The target is a ketosteroid isomerase-like protein from Bacteroidota.

Target sequence: MRTKKSFIAITLTVISLFHLSHSHAQSKSNLEEAKKDIAASNAVFHQSFFKNDSSIFINCYTDDACLMAPNSPMACGREGIANFFRAGYNAGARSGKLVTTEIYGDGIEFVTEVGWGQVFDKNGTLIDEAKYLVLWKKTAKGWKMYRDSFSSNWRPK

Starting minibinder sequence: MRIYFGDGDDGGFFDAEFMFDALEARFGPDWLSRTFEEVKAVVDTVFDIAEENMDRPPDDPDAERAAFRADLRARFERERREAA

Computed backbone of the complex, before any changes:
């Protein structure tokens, strides 16, 4: 939840513009730290998924996360999400791209990531392309995916 | 031919297209300018709807998907009007 107290701190920074500067810098620092954690988590997910190692990539999610994905039932929890991505690997996913377009929020409890991705088979053939939106949650163990959703640019026949 | 990322034969039909539909219907094309709390409320609602409907196998997936997308848009368009 974004608090109005950072906005109210404007009166505290009347003590000096220096304090207002520090309050704004702290808020930007929180979001920038979230961006770094998310980029690191996306890299871990990418490496472990394309090795079919659910023991690693499932830790990029909260324990109560849900994933909304095309042509599949919504998958929730560690086992449900791991099974979904393992099925994707078994169907031929071998490499891919995840490209973050936007991350927004105050970097305190939740942030939203919007982006796109591509998945390739063992021959380098593009087999899926998607837009995604992820709601990330700050946990004691870092930023983790809480609500994940993606589409497919291709419709099933 | 397309390779499904999930289990396409038994799957539901909720995905990020529903999320983007809902956000645009609720806030217009500039929904990225909304506060995080406003966006989260829509995200939570769409996931709740999907959870309530996740085990309903579609008889006509394309038609039922289109109908659900229309219903979702109408819901959030109504909420937009009521909030104005």
């Amino acid at each position: 939840m974004r608090t109005k107290k950072s906005f109210i701190a404007i009166t505290l920074t009347v003590i000096s513009l220096f304090h207002l500067s520090h309050s704004h810098a702290q808020s930007k620092s929180n979001l920038e730290e979230a961006k770094k954690d998310i980029a690191a988590s996306n890299a871990v997910f990418h490496q472990s998924f394309f090795k079919n190692d659910s023991s690693i990539f499932i830790n990029c999610y909260t324990d109560d996360a849900c994933l909304m994905a095309p042509n599949s039932p919504m998958a929730c929890g560690r086992e449900g999400i791991a099974n979904f991505f393992r099925a994707g690997y078994n169907a031929g996913a071998r490499s891919g791209k995840l490209v973050t377009t936007e991350i927004y929020g105050d970097g305190i409890e939740f942030v939203t990531e919007v982006g796109w991705g591509q998945v390739f088979d063992k021959n380098g053939t593009l087999i899926d392309e998607a837009k995604y939106l992820v709601l990330w949650k700050k946990t004691a163990k870092g930023w983790k995916m809480y609500r994940d959703s993606f589409s497919s640019n291709w419709r099933p026949k | 031919m397309r390779i499904y990322f999930g289990d396409g034969d038994d799957g539901g039909f909720f995905d990020a297209e529903f999320m983007f539909d809902a956000l645009e219907a609720r806030f217009g094309p500039d929904w990225l300018s909304r506060t995080f709390e406003e966006v989260k409320a829509v995200v939570d609602t769409v996931f709740d709807i999907a959870e309530e409907n996740m085990d309903r196998p579609p008889d006509d997936p394309d038609a039922e998907r289109a109908a659900f997308r229309a219903d979702l848009r109408a819901r959030f368009e109504r909420e937009r009007r009521e909030a104005a």

Every structure and outcome here reflects a computer prediction of the interface, not a laboratory measurement.

Problem: The starting design is the first reference for comparison. In its second helix, E51 rests against target M74. What does the replacement E51Y do?

Solution: The variant is predicted to bind far worse. It has no reliable placement on the target, so its contacts are unknown. A bulky ring may fit poorly where the flexible, charged glutamate sits.

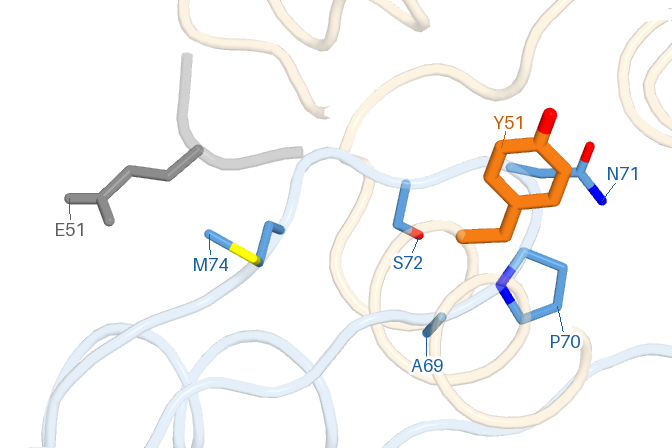
E51Y is shown with target A69, P70, N71, S72 and M74, with the old side chain in gray, the new one in orange and target residues in blue. Dashes in these pictures mark polar contacts in a single prediction; the text goes by what most predictions agree on, which may be fewer bonds.

Problem: L32, in a binder loop, lies against target Y104. How does L32R fare?

Solution: A much weaker binder is expected, and its position on the target is uncertain. Leucine offers the tyrosine ring a compact, nonpolar partner, a role that the long, charged arginine probably fills poorly.

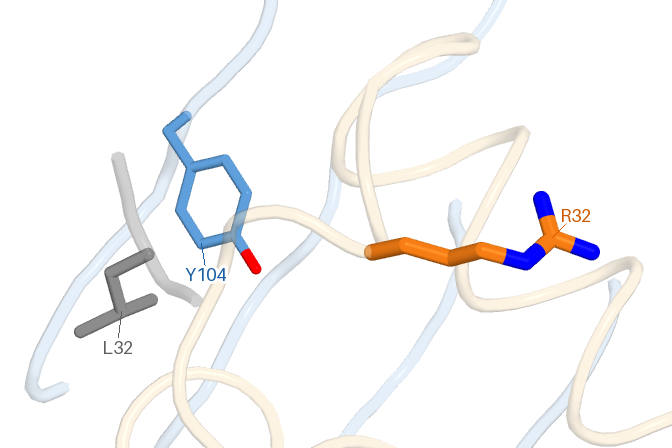
L32R is shown beside target Y104, overlaid on the earlier design's pose.

Problem: Binder loop residue F5 nestles against target F84, G88 and F150. What follows from F5I?

Solution: This variant is predicted to bind worse, with no dependable bound arrangement. Isoleucine is still hydrophobic, so the loss suggests that the reach and flat face of a ring matter among the target's phenylalanines.

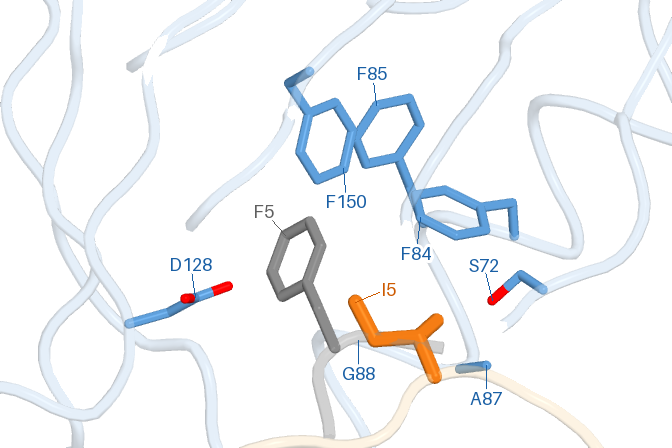
F5I is shown among target residues including F84, F85, G88 and F150.

Problem: L23, in the binder's first helix, only grazes target L133. What is the effect of L23R?

Solution: Predicted binding is far worse, and the new contacts cannot be established. So light a contact explains little, though arginine may bring a charge into nonpolar surroundings or disturb the binder's own packing.

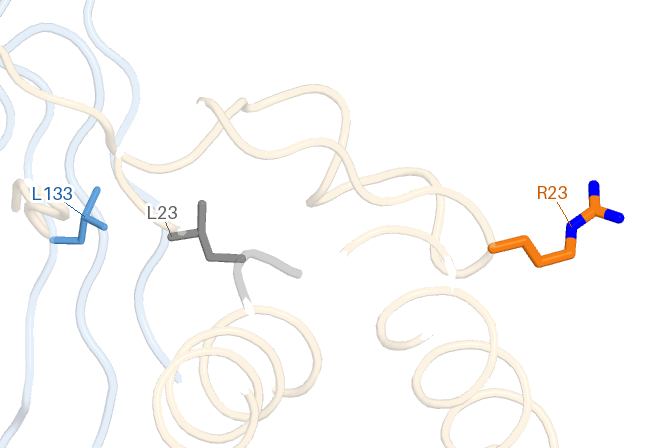
L23R is shown near target L133, overlaid on the earlier design's pose.

Problem: V43, in the binder's second helix, meets target L135. How does V43L compare with the reference?

Solution: It is expected to be a much weaker binder. How it would sit on the target is unclear. Both side chains are nonpolar, which points to shape: the longer leucine may crowd a spot that valine fits closely.

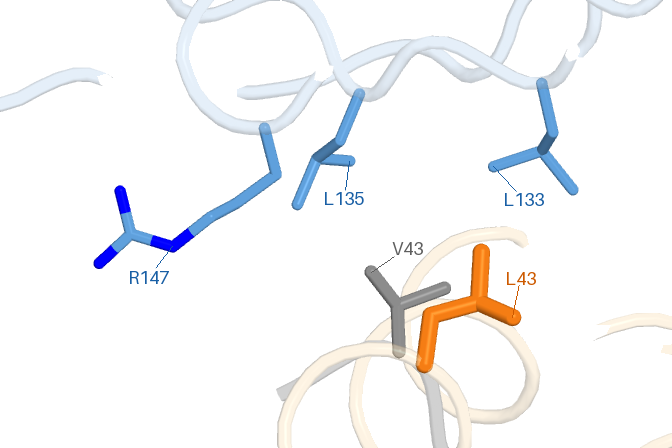
An overlay shows V43L with target L133, L135 and R147.

Problem: Binder E51 touches the nonpolar side chain of target M74. What happens with E51L?

Solution: The variant is predicted to bind far worse and cannot be placed with confidence. Leucine might seem a natural partner for methionine, but it fares as tyrosine does. Both remove the negative charge, so glutamate's charge or polarity may matter in a way that its contact does not reveal.

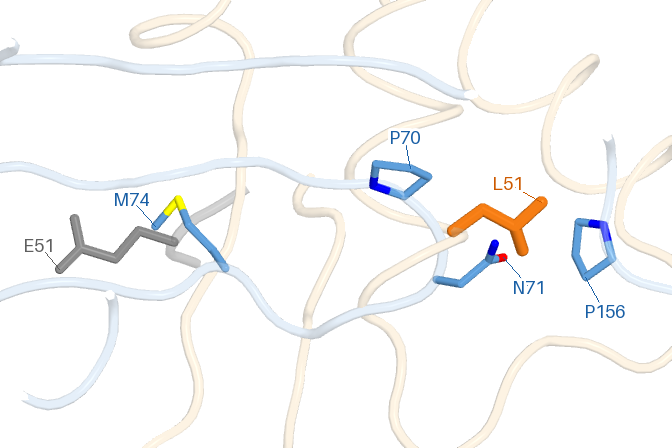
An overlay shows E51L with target P70, N71, M74 and P156.

Problem: A16, in the binder's first helix, sits against target strand residues S149, F150 and S151, and its backbone forms a hydrogen bond with that of F150. What does A16P do?

Solution: A far weaker binder is expected, with no trustworthy picture of the complex. Proline has no backbone amide hydrogen to donate, and its ring adds bulk. Either feature could spoil the close approach to the target strand.

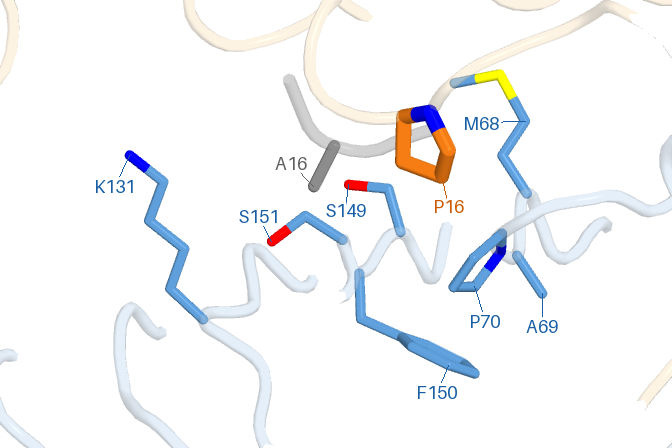
A16P is shown with target residues including M68, S149, F150 and S151.

Problem: D44, in the binder's second helix, makes only glancing contact with target L135. How does D44H fare?

Solution: This replacement is predicted to make binding much worse, and it leaves the binder's placement in doubt. The original contact does not account for the drop. Loss of the negative charge and the added bulk of a ring are both possible causes.

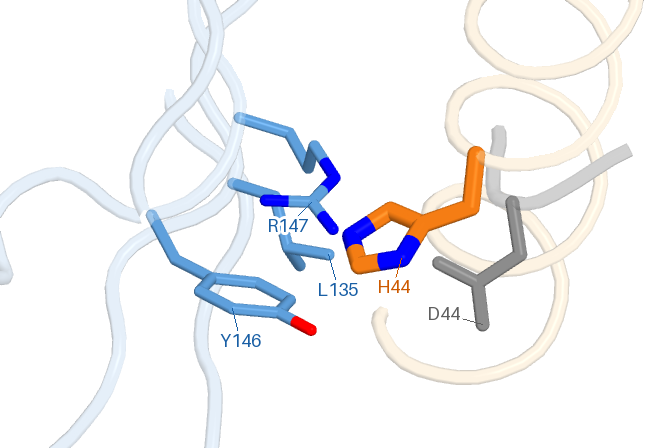
An overlay shows D44H with target L135, Y146 and R147.

Problem: The replacement D44Y puts a larger aromatic side chain at the same binder position, where aspartate just reaches target L135. What is the result?

Solution: Again the variant is predicted to bind far worse, and no contacts can be assigned. The histidine and tyrosine results together suggest a preference for a small or acidic residue, without separating size from charge.

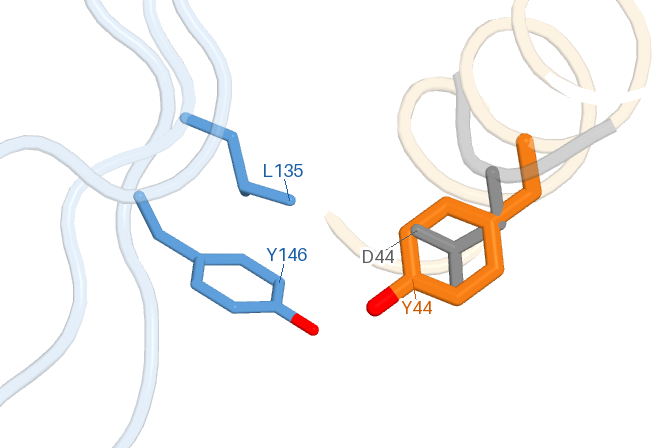
An overlay shows D44Y with target L135 and Y146.

Problem: M54, in the loop after the binder's second helix, leans on target M74. What comes of M54Y?

Solution: The variant is expected to be a weaker binder, and its bound position is unresolved. A flexible methionine can mold itself to a neighbor, which the rigid tyrosine ring may be less able to do.

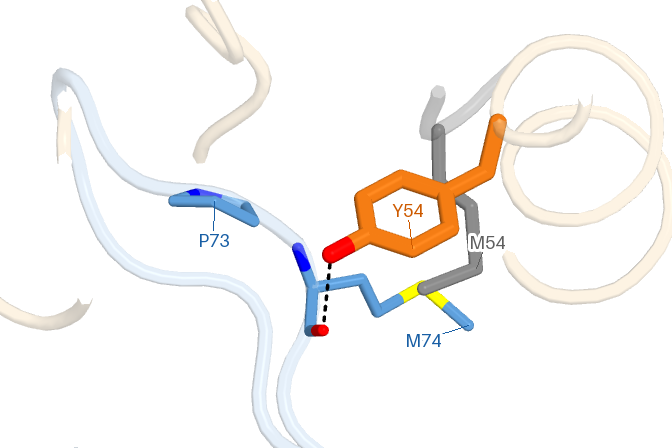
M54Y is shown with target P73 and M74.

Problem: Binder loop residue F14 lies against target M68. How does F14E compare with the reference?

Solution: Worse binding is predicted, without a reliable arrangement of the two proteins. Aromatic rings pair well with methionine, and glutamate probably gives up that packing while putting a charge beside a nonpolar surface.

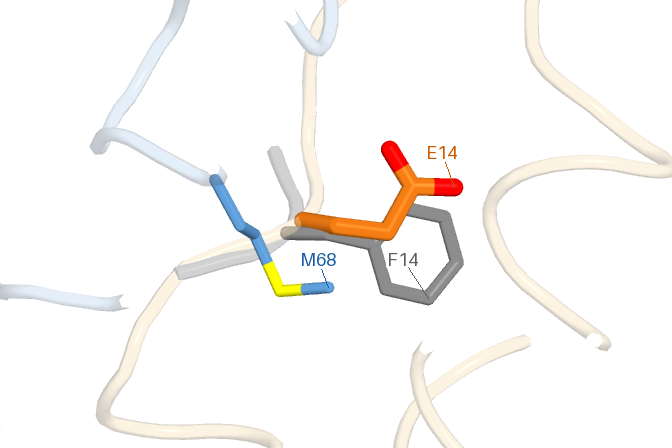
F14E is shown beside target M68.

Problem: E17, in the binder's first helix, lightly brushes target S151, S152 and R155. What does E17D do?

Solution: The variant is predicted to bind far better and becomes the reference, so E17D is carried forward. D17 keeps only a faint contact with target S151, while elsewhere binder F36 gains packing against target T112. These changes hardly explain so large a gain. Aspartate holds the same charge on a shorter side chain, which may let the helix settle more comfortably against the target.

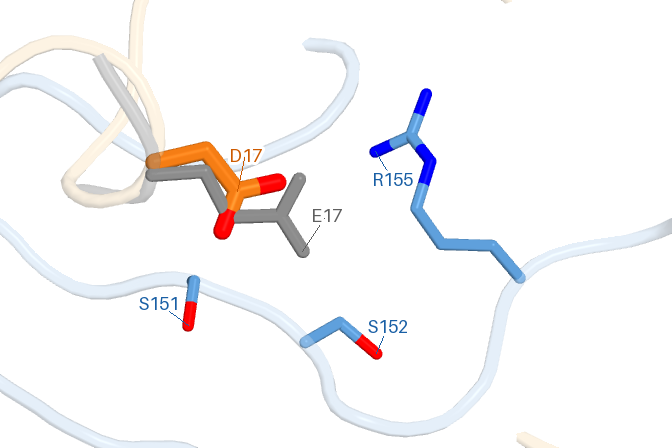
E17D is shown with target S151, S152 and R155.

Problem: In the new reference, binder L32 contacts target E102 and Y104, and its backbone forms a hydrogen bond to Y104. How does L32R fare alongside D17?

Solution: It is expected to be a much weaker binder, with no well-defined position on the target. The same outcome in both backgrounds supports the idea that this loop needs a compact, nonpolar side chain beside target Y104.

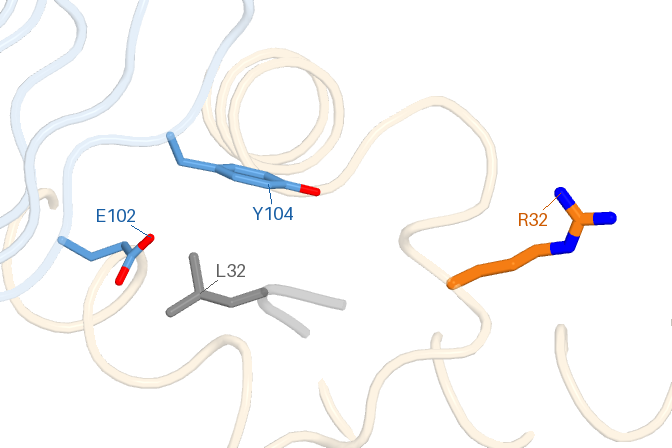
An overlay shows L32R with target E102 and Y104.

Problem: Binder E51 still rests on target M74 in the reference. What is the effect of E51I?

Solution: Far worse binding is predicted, and the new contacts are uncertain. Tyrosine, leucine and isoleucine differ in shape yet share this outcome, so losing the charged, water-friendly glutamate is the simplest inferred cause.

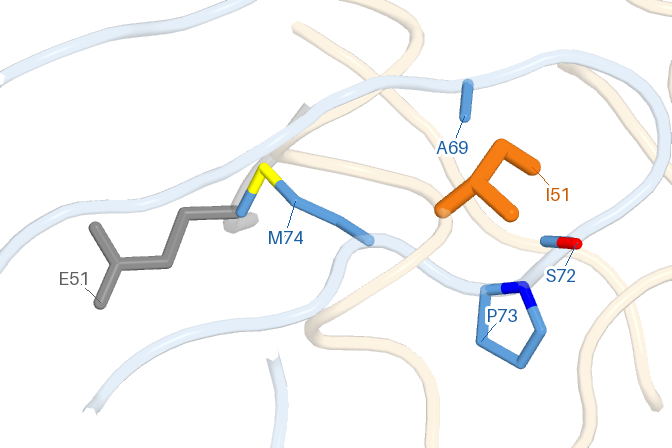
An overlay shows E51I with target A69, S72, P73 and M74.

Problem: Binder A16 retains its contacts with target S149, F150 and S151, including the backbone hydrogen bond to F150. What happens with A16K?

Solution: This variant is predicted to bind much worse and cannot be reliably positioned. Unlike proline, lysine keeps the backbone amide hydrogen. Both are larger than alanine, so lack of room against the target strand is a plausible shared explanation.

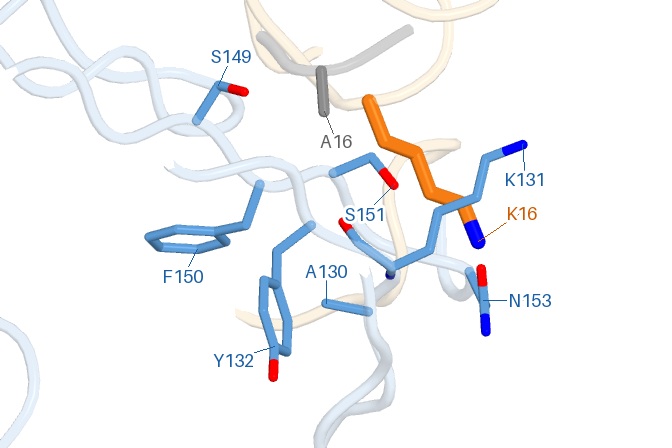
An overlay shows A16K with target residues including K131, S149, F150 and S151.

Problem: F36, in the binder's second helix, spreads across target Y104, G105, F110, V111 and T112. What does removing its side chain with F36G do?

Solution: The variant is expected to be a stronger binder and becomes the reference, carrying both E17D and F36G. G36 only skims target G105, F110 and L135. Elsewhere, binder D17 gains a salt bridge with target K131 and a hydrogen bond to target S151, and binder M19 now meets target M68. Binder V39, V43 and F47 lose their packing against target Y104, L133 and D148, respectively. Removing the ring may let the binder shift, trading contacts along its second helix for a better fit along its first.

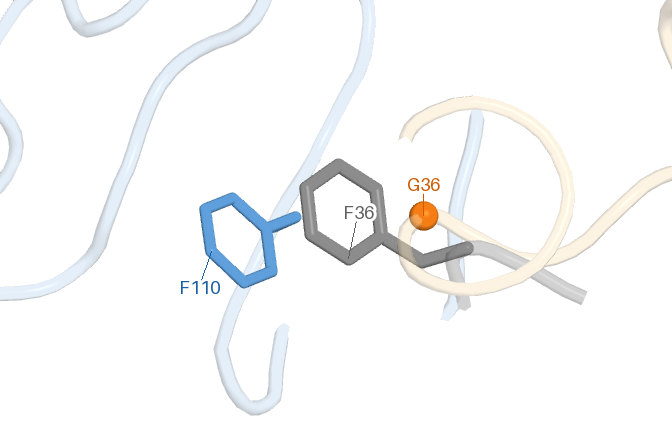
F36G is shown near target F110, with the earlier binder overlaid on the variant's pose.

Problem: Binder loop residue F5 now contacts target F49, F84, G88 and F150. How does F5L fare?

Solution: The variant is predicted to bind about as well as the reference, which stays unchanged. L5 makes only light contact with target N71, S72, D128 and F150, and the contacts do not explain why the lost packing costs so little. A ring therefore seems dispensable here. The earlier loss with isoleucine may instead reflect its branching next to the backbone, or the different design in which it appears.

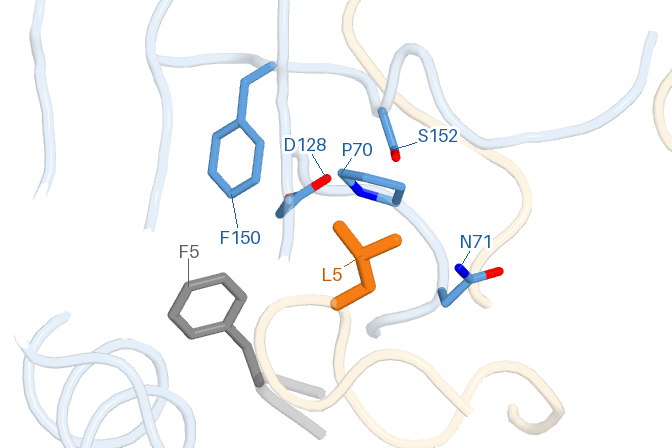
An overlay shows F5L with target P70, N71, D128, F150 and S152.

The best design overall carries E17D and F36G. It is predicted to bind far better than the starting design, and its interface is modelled with confidence.

Final sequence: MRIYFGDGDDGGFFDADFMFDALEARFGPDWLSRTGEEVKAVVDTVFDIAEENMDRPPDDPDAERAAFRADLRARFERERREAA

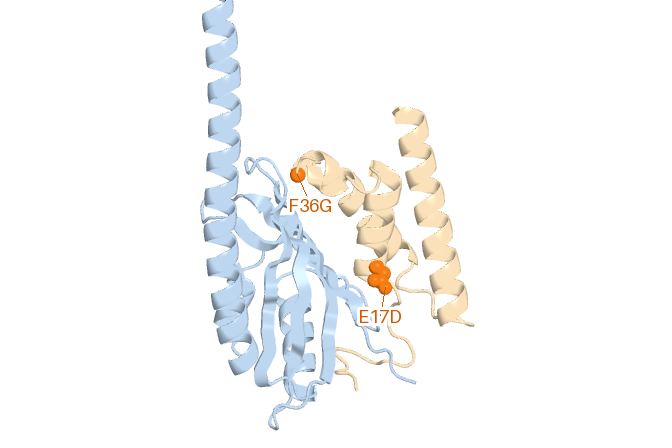
The whole final complex is shown with the target in pale blue, the binder in pale orange and the replacements E17D and F36G as orange spheres.

The predictions favor a binder whose first helix sits close to the target strand running through S149, F150 and S151. Binder position 16 suits a small alanine, with its backbone hydrogen-bonded to target F150. Position 17 suits the short, acidic aspartate, which in the final model forms salt bridges with target K131 and R155 and a hydrogen bond to target S151.

Around this site, the predictions favor well-fitted nonpolar side chains: binder F14 on target M68, binder L32 on target Y104, binder V43 on target L135 and binder M54 on target M74. Binder position 5 accepts phenylalanine or leucine in the final design. Binder F20 and W31 also cover target V114 and L133, and binder F47 covers target M68 and M74, although no variant tests these positions. At binder position 36, glycine is preferred to phenylalanine, so extensive contact alone does not show that a side chain helps.

The replacements to avoid, by these predictions, are proline or lysine at binder position 16, arginine at 23 or 32, glutamate at 14, leucine at 43, tyrosine at 54 and probably isoleucine at 5. The acidic binder residues D44 and E51 are best kept: despite their nonpolar neighbors on the target, every aromatic or hydrophobic replacement tried there is predicted to bind far worse.